# Notebook: a 66-residue minibinder on Isopentenyl-diphosphate Delta-isomerase

Target, Isopentenyl-diphosphate Delta-isomerase from unclassified Gammaproteobacteria (possibly one domain of it): MSKHPVSSPEEELILVDSSDKSIGYLSKLEAHQGTGTLHRAFSVFLFNKKGQLLLQQRSREKLLWPLFWSNSCCSPPRSGESPEKAVHRRLREELGVSSRVSFLFKFEYKAAFKDIGTEHELCWVWAGKIEEKNLSFNPSEIEAIRFVFPEELDSELARNGDQYTPWIKIEWQRIKEEYMSSIKDILV

Starting binder: MYRVRTKYPNFLKKIVGYLFEFAEQVDGSLTVAPRDGELVIRTDLSRDEIKEYLRRKLGKIDFFIE

Predicted starting complex, target first:
Amino acid sequence: MSKHPVSSPEEELILVDSSDKSIGYLSKLEAHQGTGTLHRAFSVFLFNKKGQLLLQQRSREKLLWPLFWSNSCCSPPRSGESPEKAVHRRLREELGVSSRVSFLFKFEYKAAFKDIGTEHELCWVWAGKIEEKNLSFNPSEIEAIRFVFPEELDSELARNGDQYTPWIKIEWQRIKEEYMSSIKDILV
Amino acid sequence: MYRVRTKYPNFLKKIVGYLFEFAEQVDGSLTVAPRDGELVIRTDLSRDEIKEYLRRKLGKIDFFIE
């Protein structure tokens, strides 16, 4: 079985300023070199009907944070892609699903992975519902998946936080503080 | 830890969905890691329970769990 990653180093990312205004394009490889170049990205948090969050373990083939656990899906949009189109494309490509998503918030963060590279993102955070039977995940992008209740994720981050990406910690804290009613509305 | 295989590669992806559906129904823990031609799973569910559920969902499609 041939396994191909759905993204490549030559893929052009959308460069933005801190106000989320598009200011240009840069290859994925170049955007993550050195101290990183600010670009648009998204994170998706998918919950099943019981309120468990789908977590993914990043593929061992990822350059940054391989084998780290993270939220359900994240990626930069490609040049010319609207935010919603990018989310739906990646959900289909990476998880095999067509979940509807609701936008929650944007935030900017920067995180270095050792001396290998840096993520500097203006990240759009989305949430949606998933039916487990529809999962068909892409092994070139995902090492493993699991579903956890919010309390289980809290425990995991407290005990094993060094196994989780830096952005899920920021995103999850804000979701808990400000957006749990939105998650409940999504699951009704 | 169990390994799930089938002669029908298209069904491995469906098996992932069924495994999580079953785990959700019985409040089991489940981690699924795809490998070349198989699924490696870690779970607190018994092999026989998983086998019975998958048989119901897959009908006549053969699979192996070890």

The structures and the binding outcomes below were all computed, not measured, so each effect is a prediction.

## Strand 2, the binder's outer positions and the C-terminal loop

The first mutant carried L30W. L30, on the binder's strand 2, made only marginal contact with the target's I145, R146 and F147. Summary for L30W: a predicted setback, and the starting design remained the best. The model gave no dependable placement for W30, so no new contacts could be read. Tryptophan's much greater bulk may have been hard to fit here, but that is only an inference.

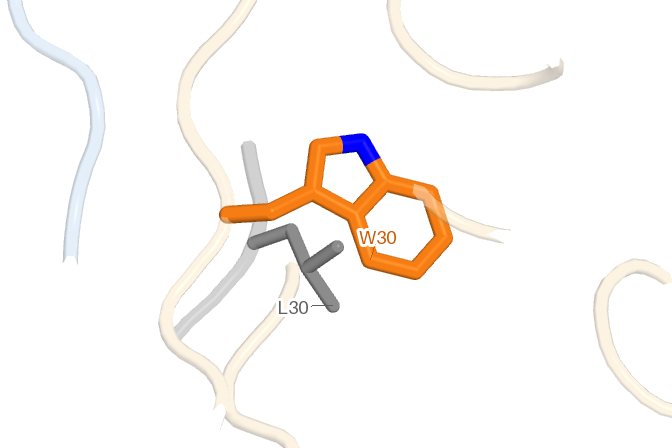
Close-up of L30W, with the old side chain in gray and the new one in orange; target residues are blue where drawn, but none is close enough here. The close-ups each come from a single predicted structure, whose polar contacts are dashed; only those that persist from model to model count as bonds in the text.

The next mutant paired N10E, on helix 1, with K51R, on helix 2. Neither N10 nor K51 had a steady contact with the target. For N10E/K51R, predicted binding was steady, and the best design so far was kept. E10 and R51 found no steady contact either, which fits the lack of effect.

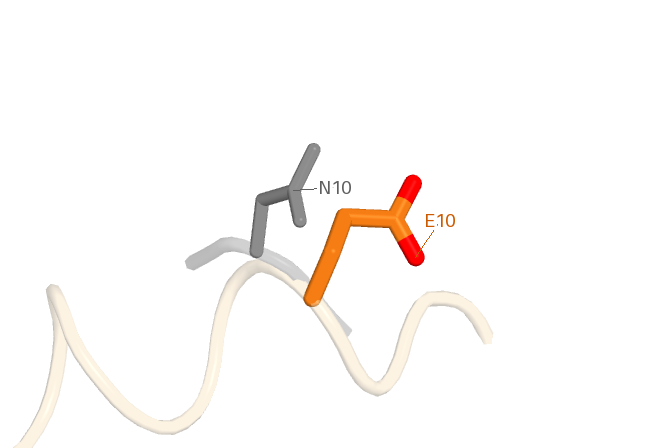
Close-up of N10E; no target residue is close enough to be drawn.

P34S came next, on strand 2. P34 lay against the target's F137 and P139. Per the model, binding moved upward by a large margin relative to the starting design, and P34S was carried forward. S34 kept both contacts and added a backbone-to-backbone hydrogen bond with the target's E143. The likely reason is that proline's ring restricts backbone pairing, while serine leaves the strand free to pair. Elsewhere, the binder's G17 gained a backbone hydrogen bond with L135, and E24 a salt bridge with K49.

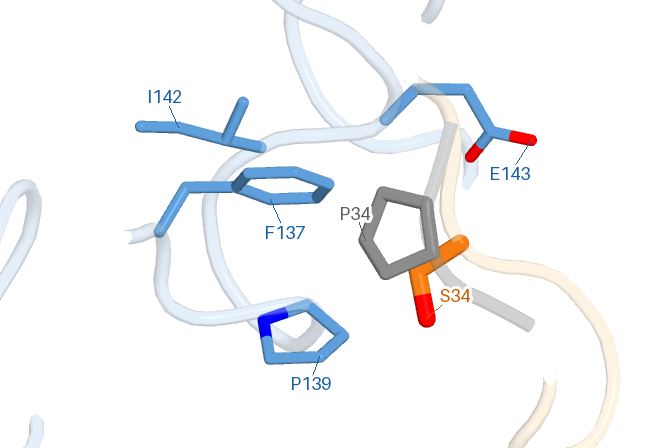
Close-up of P34S, with the target's F137, P139, I142 and E143.

I61V trimmed a residue in a binder loop. I61 had no steady contact with the target. Applied to the best design so far, I61V was predicted to be binding-neutral, so it was not adopted. V61 touched nothing steadily either. The binder's E24 lost its salt bridge with K50 in this model, with no visible effect on the prediction.

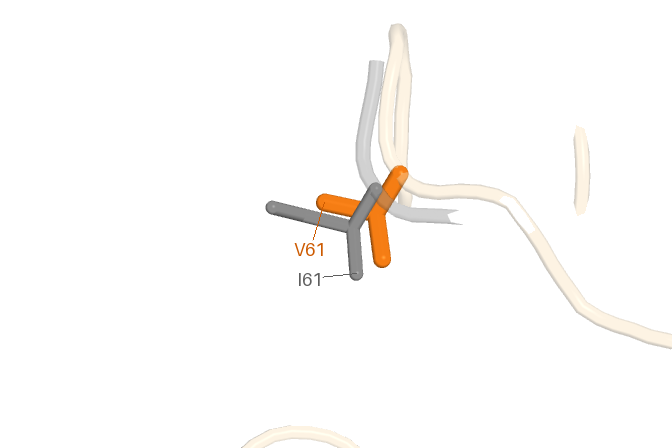
Close-up of I61V; no target residue is close enough to be drawn.

A33E returned to strand 2, where A33 packed against the target's A144. The A33E variant was compared with the best design so far, and its predicted binding was judged far worse; the substitution was dropped. E33 still reached A144 but also lay against E143, another acid. Repulsion between the two negative charges is the probable cause.

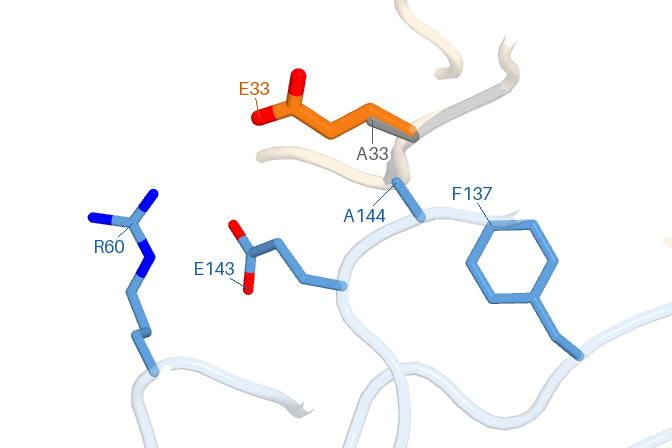
Close-up of A33E, with the target's R60, F137, E143 and A144.

## Helix 1 and the loop that follows it

The next mutant joined K13H, on helix 1, with D27K, in the loop after it. K13 rested on the target's S136, and D27 formed a salt bridge with K50. Re: K13H/D27K on this binder, it was predicted to bind the target much more loosely, and the best design so far stood. H13 still touched S136, whereas K27 faced K50 with a matching positive charge. That reversal is a plausible contributor, but the pair was tested together and neither substitution can be blamed alone. The backbone hydrogen bond between G17 and L135 also disappeared.

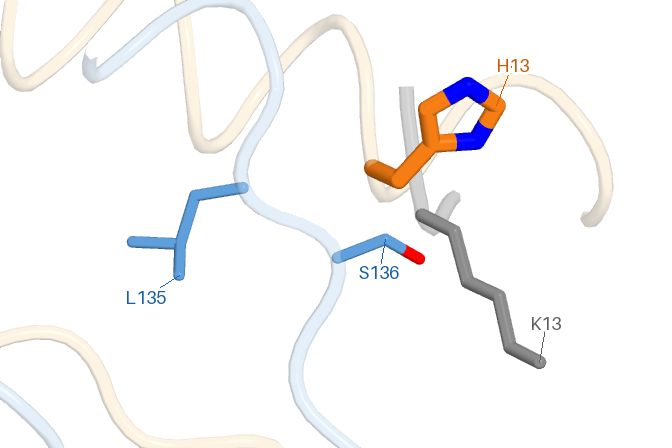
Close-up of K13H, with the target's L135 and S136.

F11A and E24L were then combined, both on helix 1. F11 had no steady target contact. E24 formed salt bridges with K49 and K50, packed on K50 and E132, and made a hydrogen bond to K50 through its own backbone. Summary for F11A/E24L: a predicted improvement of plain size, and both substitutions were carried forward. A11 still touched nothing steadily, while L24 packed on K49, K50 and E132 and kept the backbone hydrogen bond. Losing a negative charge next to acidic E132 may have outweighed the lost salt bridges, though F11A could also have contributed.

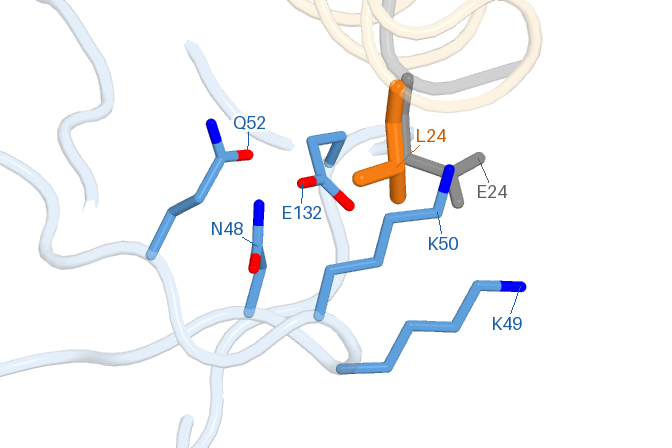
Close-up of E24L, with the target's N48, K49, K50, Q52 and E132.

G17F placed a large aromatic ring on helix 1. G17 had no side chain to offer, but its backbone held a hydrogen bond with the backbone of L135. For G17F, predicted binding was lower, and the best design so far was unchanged. F17 packed on E132 and K133, but the L135 hydrogen bond was gone, as were the contacts of K13 with S136 and of V16 with S136 and F137. The ring was probably too bulky for a place where the helix runs close to the target.

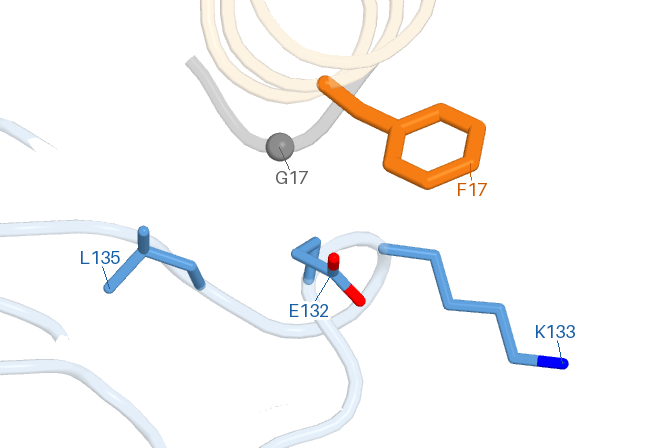
Close-up of G17F, with the target's E132, K133 and L135.

V16I made a small enlargement on the same helix. V16 packed on the target's M1, S136 and F137. Per the model, binding moved neither up nor down relative to the best design so far, which was kept. I16 held on to S136 and F137 but not M1. The two side chains are similarly greasy, which probably explains the match.

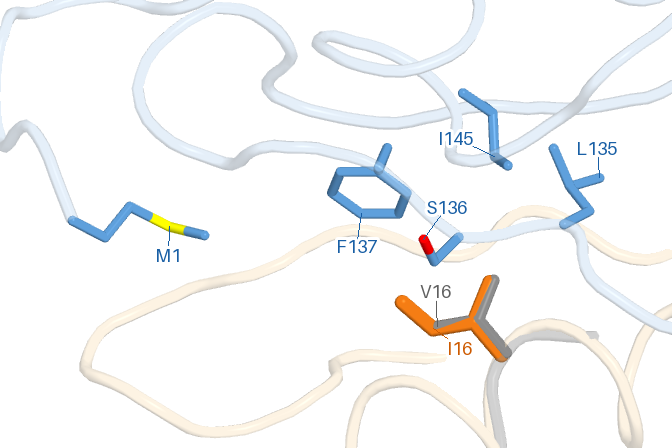
Close-up of V16I, with the target's M1, L135, S136, F137 and I145.

## The strand 2 edge and the face of helix 1

V32A and A33M changed neighbours on strand 2. V32 packed on F137 and shared a backbone-to-backbone hydrogen bond with I145; A33 packed on A144. Applied to the best design so far, V32A/A33M was predicted to be binding-neutral, and it was not taken up. A32 lost the F137 contact but kept the hydrogen bond, M33 still covered A144, and the binder's L39 now reached F137. Any gain from one substitution could be hiding a loss from the other.

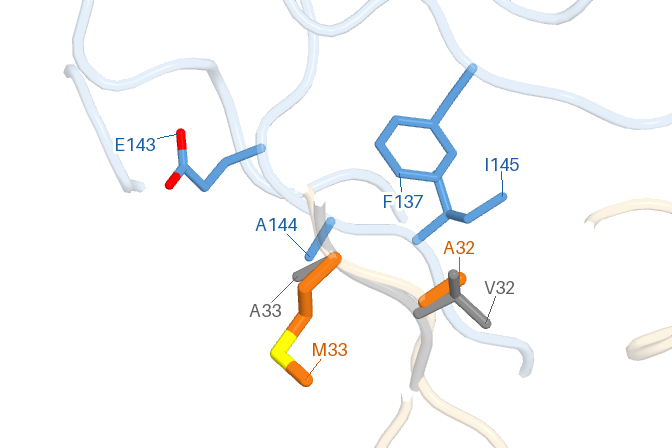
Close-up of V32A/A33M, with the target's F137, E143, A144 and I145.

F20Y added a hydroxyl group to a helix 1 residue that packed on E132, L135, I145, R146 and F147. The F20Y variant was compared with the best design so far, and its predicted binding was judged worse, so F20 stayed. Y20 kept all five contacts, and its side chain gained a hydrogen bond to the backbone of I145. The contacts alone therefore do not explain the drop; the cost of burying a polar group is one possibility.

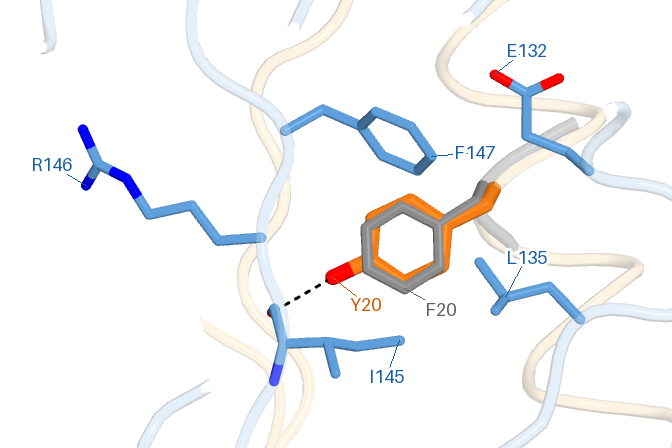
Close-up of F20Y, with the target's E132, L135, I145, R146 and F147.

L24A shortened the side chain that packed on K49, K50 and E132. Re: L24A on this binder, it was predicted to bind the target just like the best design so far, which kept L24. A24 lost the side-chain packing but retained the backbone hydrogen bond to K50. Both versions are uncharged, so leucine's extra bulk seems to matter little here.

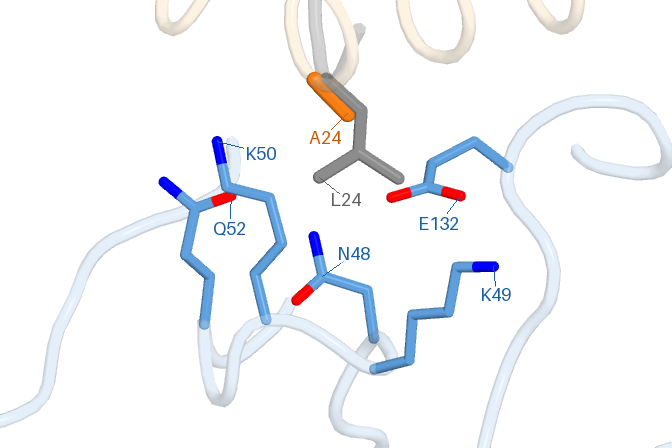
Close-up of L24A, with the target's N48, K49, K50, Q52 and E132.

K13N was next joined with S34D. K13 packed on M1 and S136; S34 packed on F137 and P139 and shared its backbone hydrogen bond with E143. Summary for K13N/S34D: a neutral change by prediction, with the best design so far retained. N13 kept both contacts. D34 kept those of S34, also packed on M1, and made a side-chain hydrogen bond to M1's backbone. That extra bond brought no predicted advantage, and the contacts do not show why.

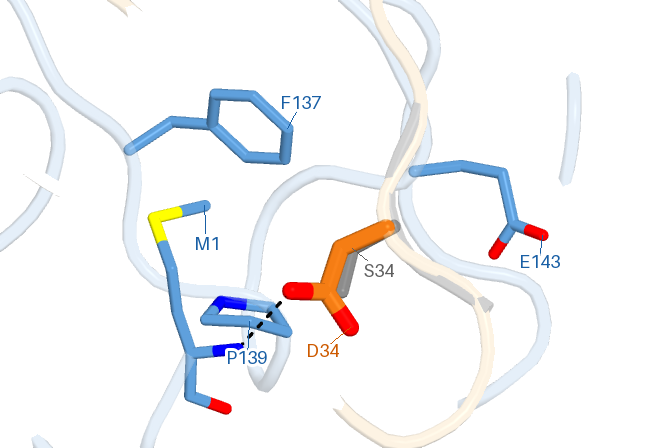
Close-up of S34D, with the target's M1, F137, P139 and E143.

K13Q tested the helix position alone, again starting from a lysine on M1 and S136. For K13Q, predicted binding was steady, and the best design so far did not change. Q13 stayed on S136 and let go of M1. Lysine had no salt bridge here, so losing its charge probably cost little.

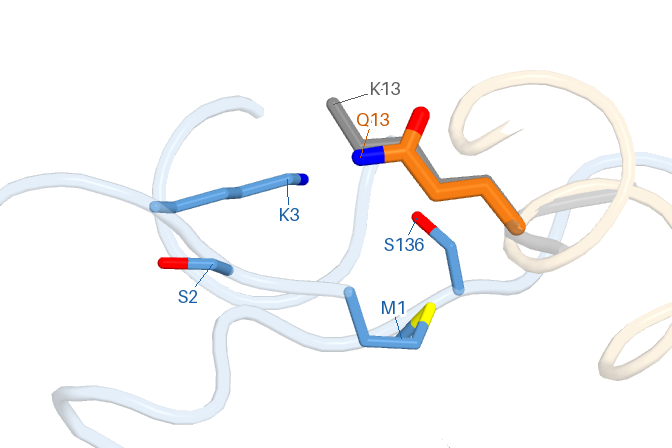
Close-up of K13Q, with the target's M1, S2, K3 and S136.

## Helix 1 together with strands 2 and 3

E21H, on helix 1, was combined with L30W, on strand 2. E21 only grazed the target's E132 and K133, and L30 had the same marginal contact with I145, R146 and F147 as before. Per the model, binding moved sharply downward relative to the best design so far, which was kept. Neither new side chain could be placed with confidence. L30W had already been a predicted setback by itself in the starting design, but the share due to E21H is unknown.

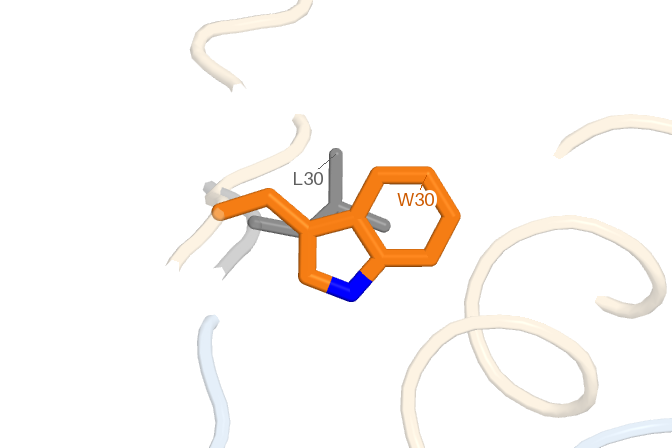
Close-up of L30W, with the variant laid onto the earlier design's pose; no target residue is close enough to be drawn.

L39F enlarged a strand 3 residue that had only a glancing contact with M1. Applied to the best design so far, L39F was predicted to disfavor binding, and L39 was kept. F39 packed on F137, and V16 picked up L135, but K13 lost S136. New aromatic contact did not help here; the larger ring may have shifted its neighbours.

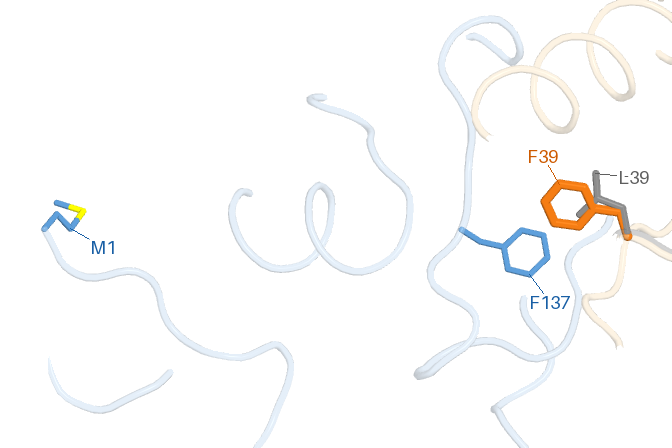
Close-up of L39F, with the target's M1 and F137.

L12K put a charge on helix 1 where L12 had packed on M1. The L12K variant was compared with the best design so far, and its predicted binding was judged equivalent, so L12 stayed. K12 had no steady contact, while the binder's R35 gained a salt bridge with E143. The M1 contact was apparently dispensable, or its loss was offset.

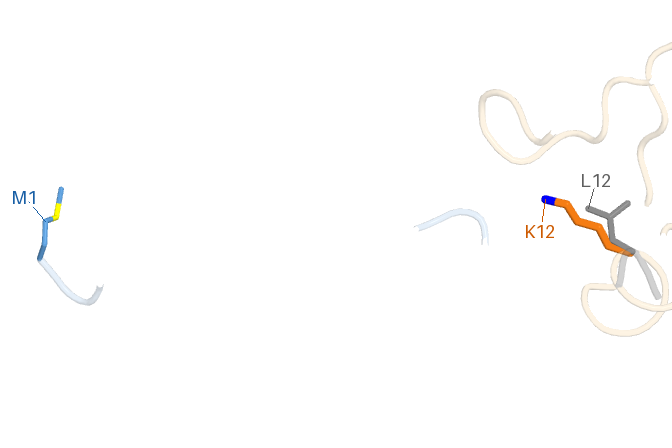
Close-up of L12K, with the target's M1.

E21M and L30Y were made together, at the two positions that had marginal contacts with E132 and K133, and with I145, R146 and F147. Re: E21M/L30Y on this binder, it was predicted to bind the target much more loosely, and it was not adopted. Neither M21 nor Y30 had a dependable placement, so the contacts offer no reason and the two effects cannot be separated.

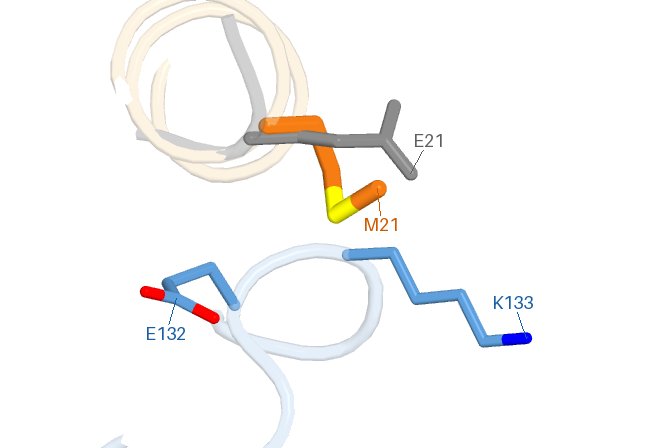
Close-up of E21M, with the target's E132 and K133.

## The overall best design

The overall best was the starting binder with P34S, F11A and E24L, predicted to bind far better than the start.

Final binder: MYRVRTKYPNALKKIVGYLFEFALQVDGSLTVASRDGELVIRTDLSRDEIKEYLRRKLGKIDFFIE

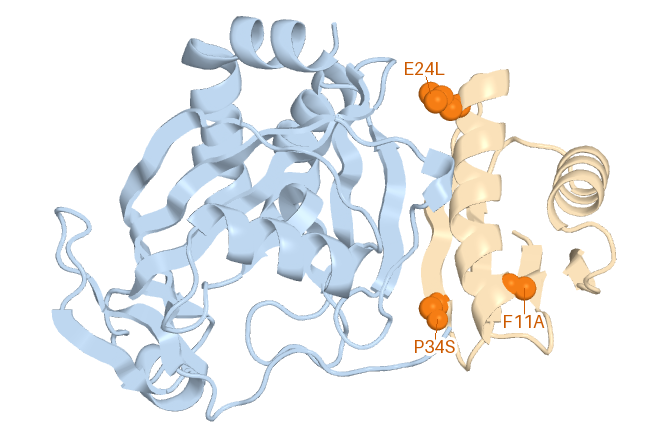
The whole final complex, with the target in pale blue, the binder in pale orange and the side chains that differ from the start as orange spheres.

## What this target wants from a binder

The predictions favor a strand that pairs cleanly with the target's 143–145 stretch. Position 34 should leave the backbone free to bond with E143: serine did, and aspartate did too when tested with K13N, but proline did not. Position 33 suits a small or uncharged side chain over A144. Alanine served well, methionine was tolerated alongside V32A, and glutamate beside E143 was strongly disfavored.

On helix 1, F20 is best left as phenylalanine, since even an added hydroxyl was predicted to cost binding. G17 should stay small so that the backbone can meet L135. Position 16 accepts valine or isoleucine. Position 24 works with leucine or alanine, and its backbone bond to K50 persisted in both. Positions 12 and 13 are forgiving: lysine at 12, and glutamine at 13, made no predicted difference.

In the loop, an acid at position 27 suits K50. A lysine there is best avoided, though that evidence came with K13H. Large aromatic residues deserve caution at positions 17, 30 and 39. At position 30, tryptophan was unfavorable by itself, while tyrosine was tested only with E21M. Position 21 remains unresolved, because both of its substitutions were paired with changes at L30.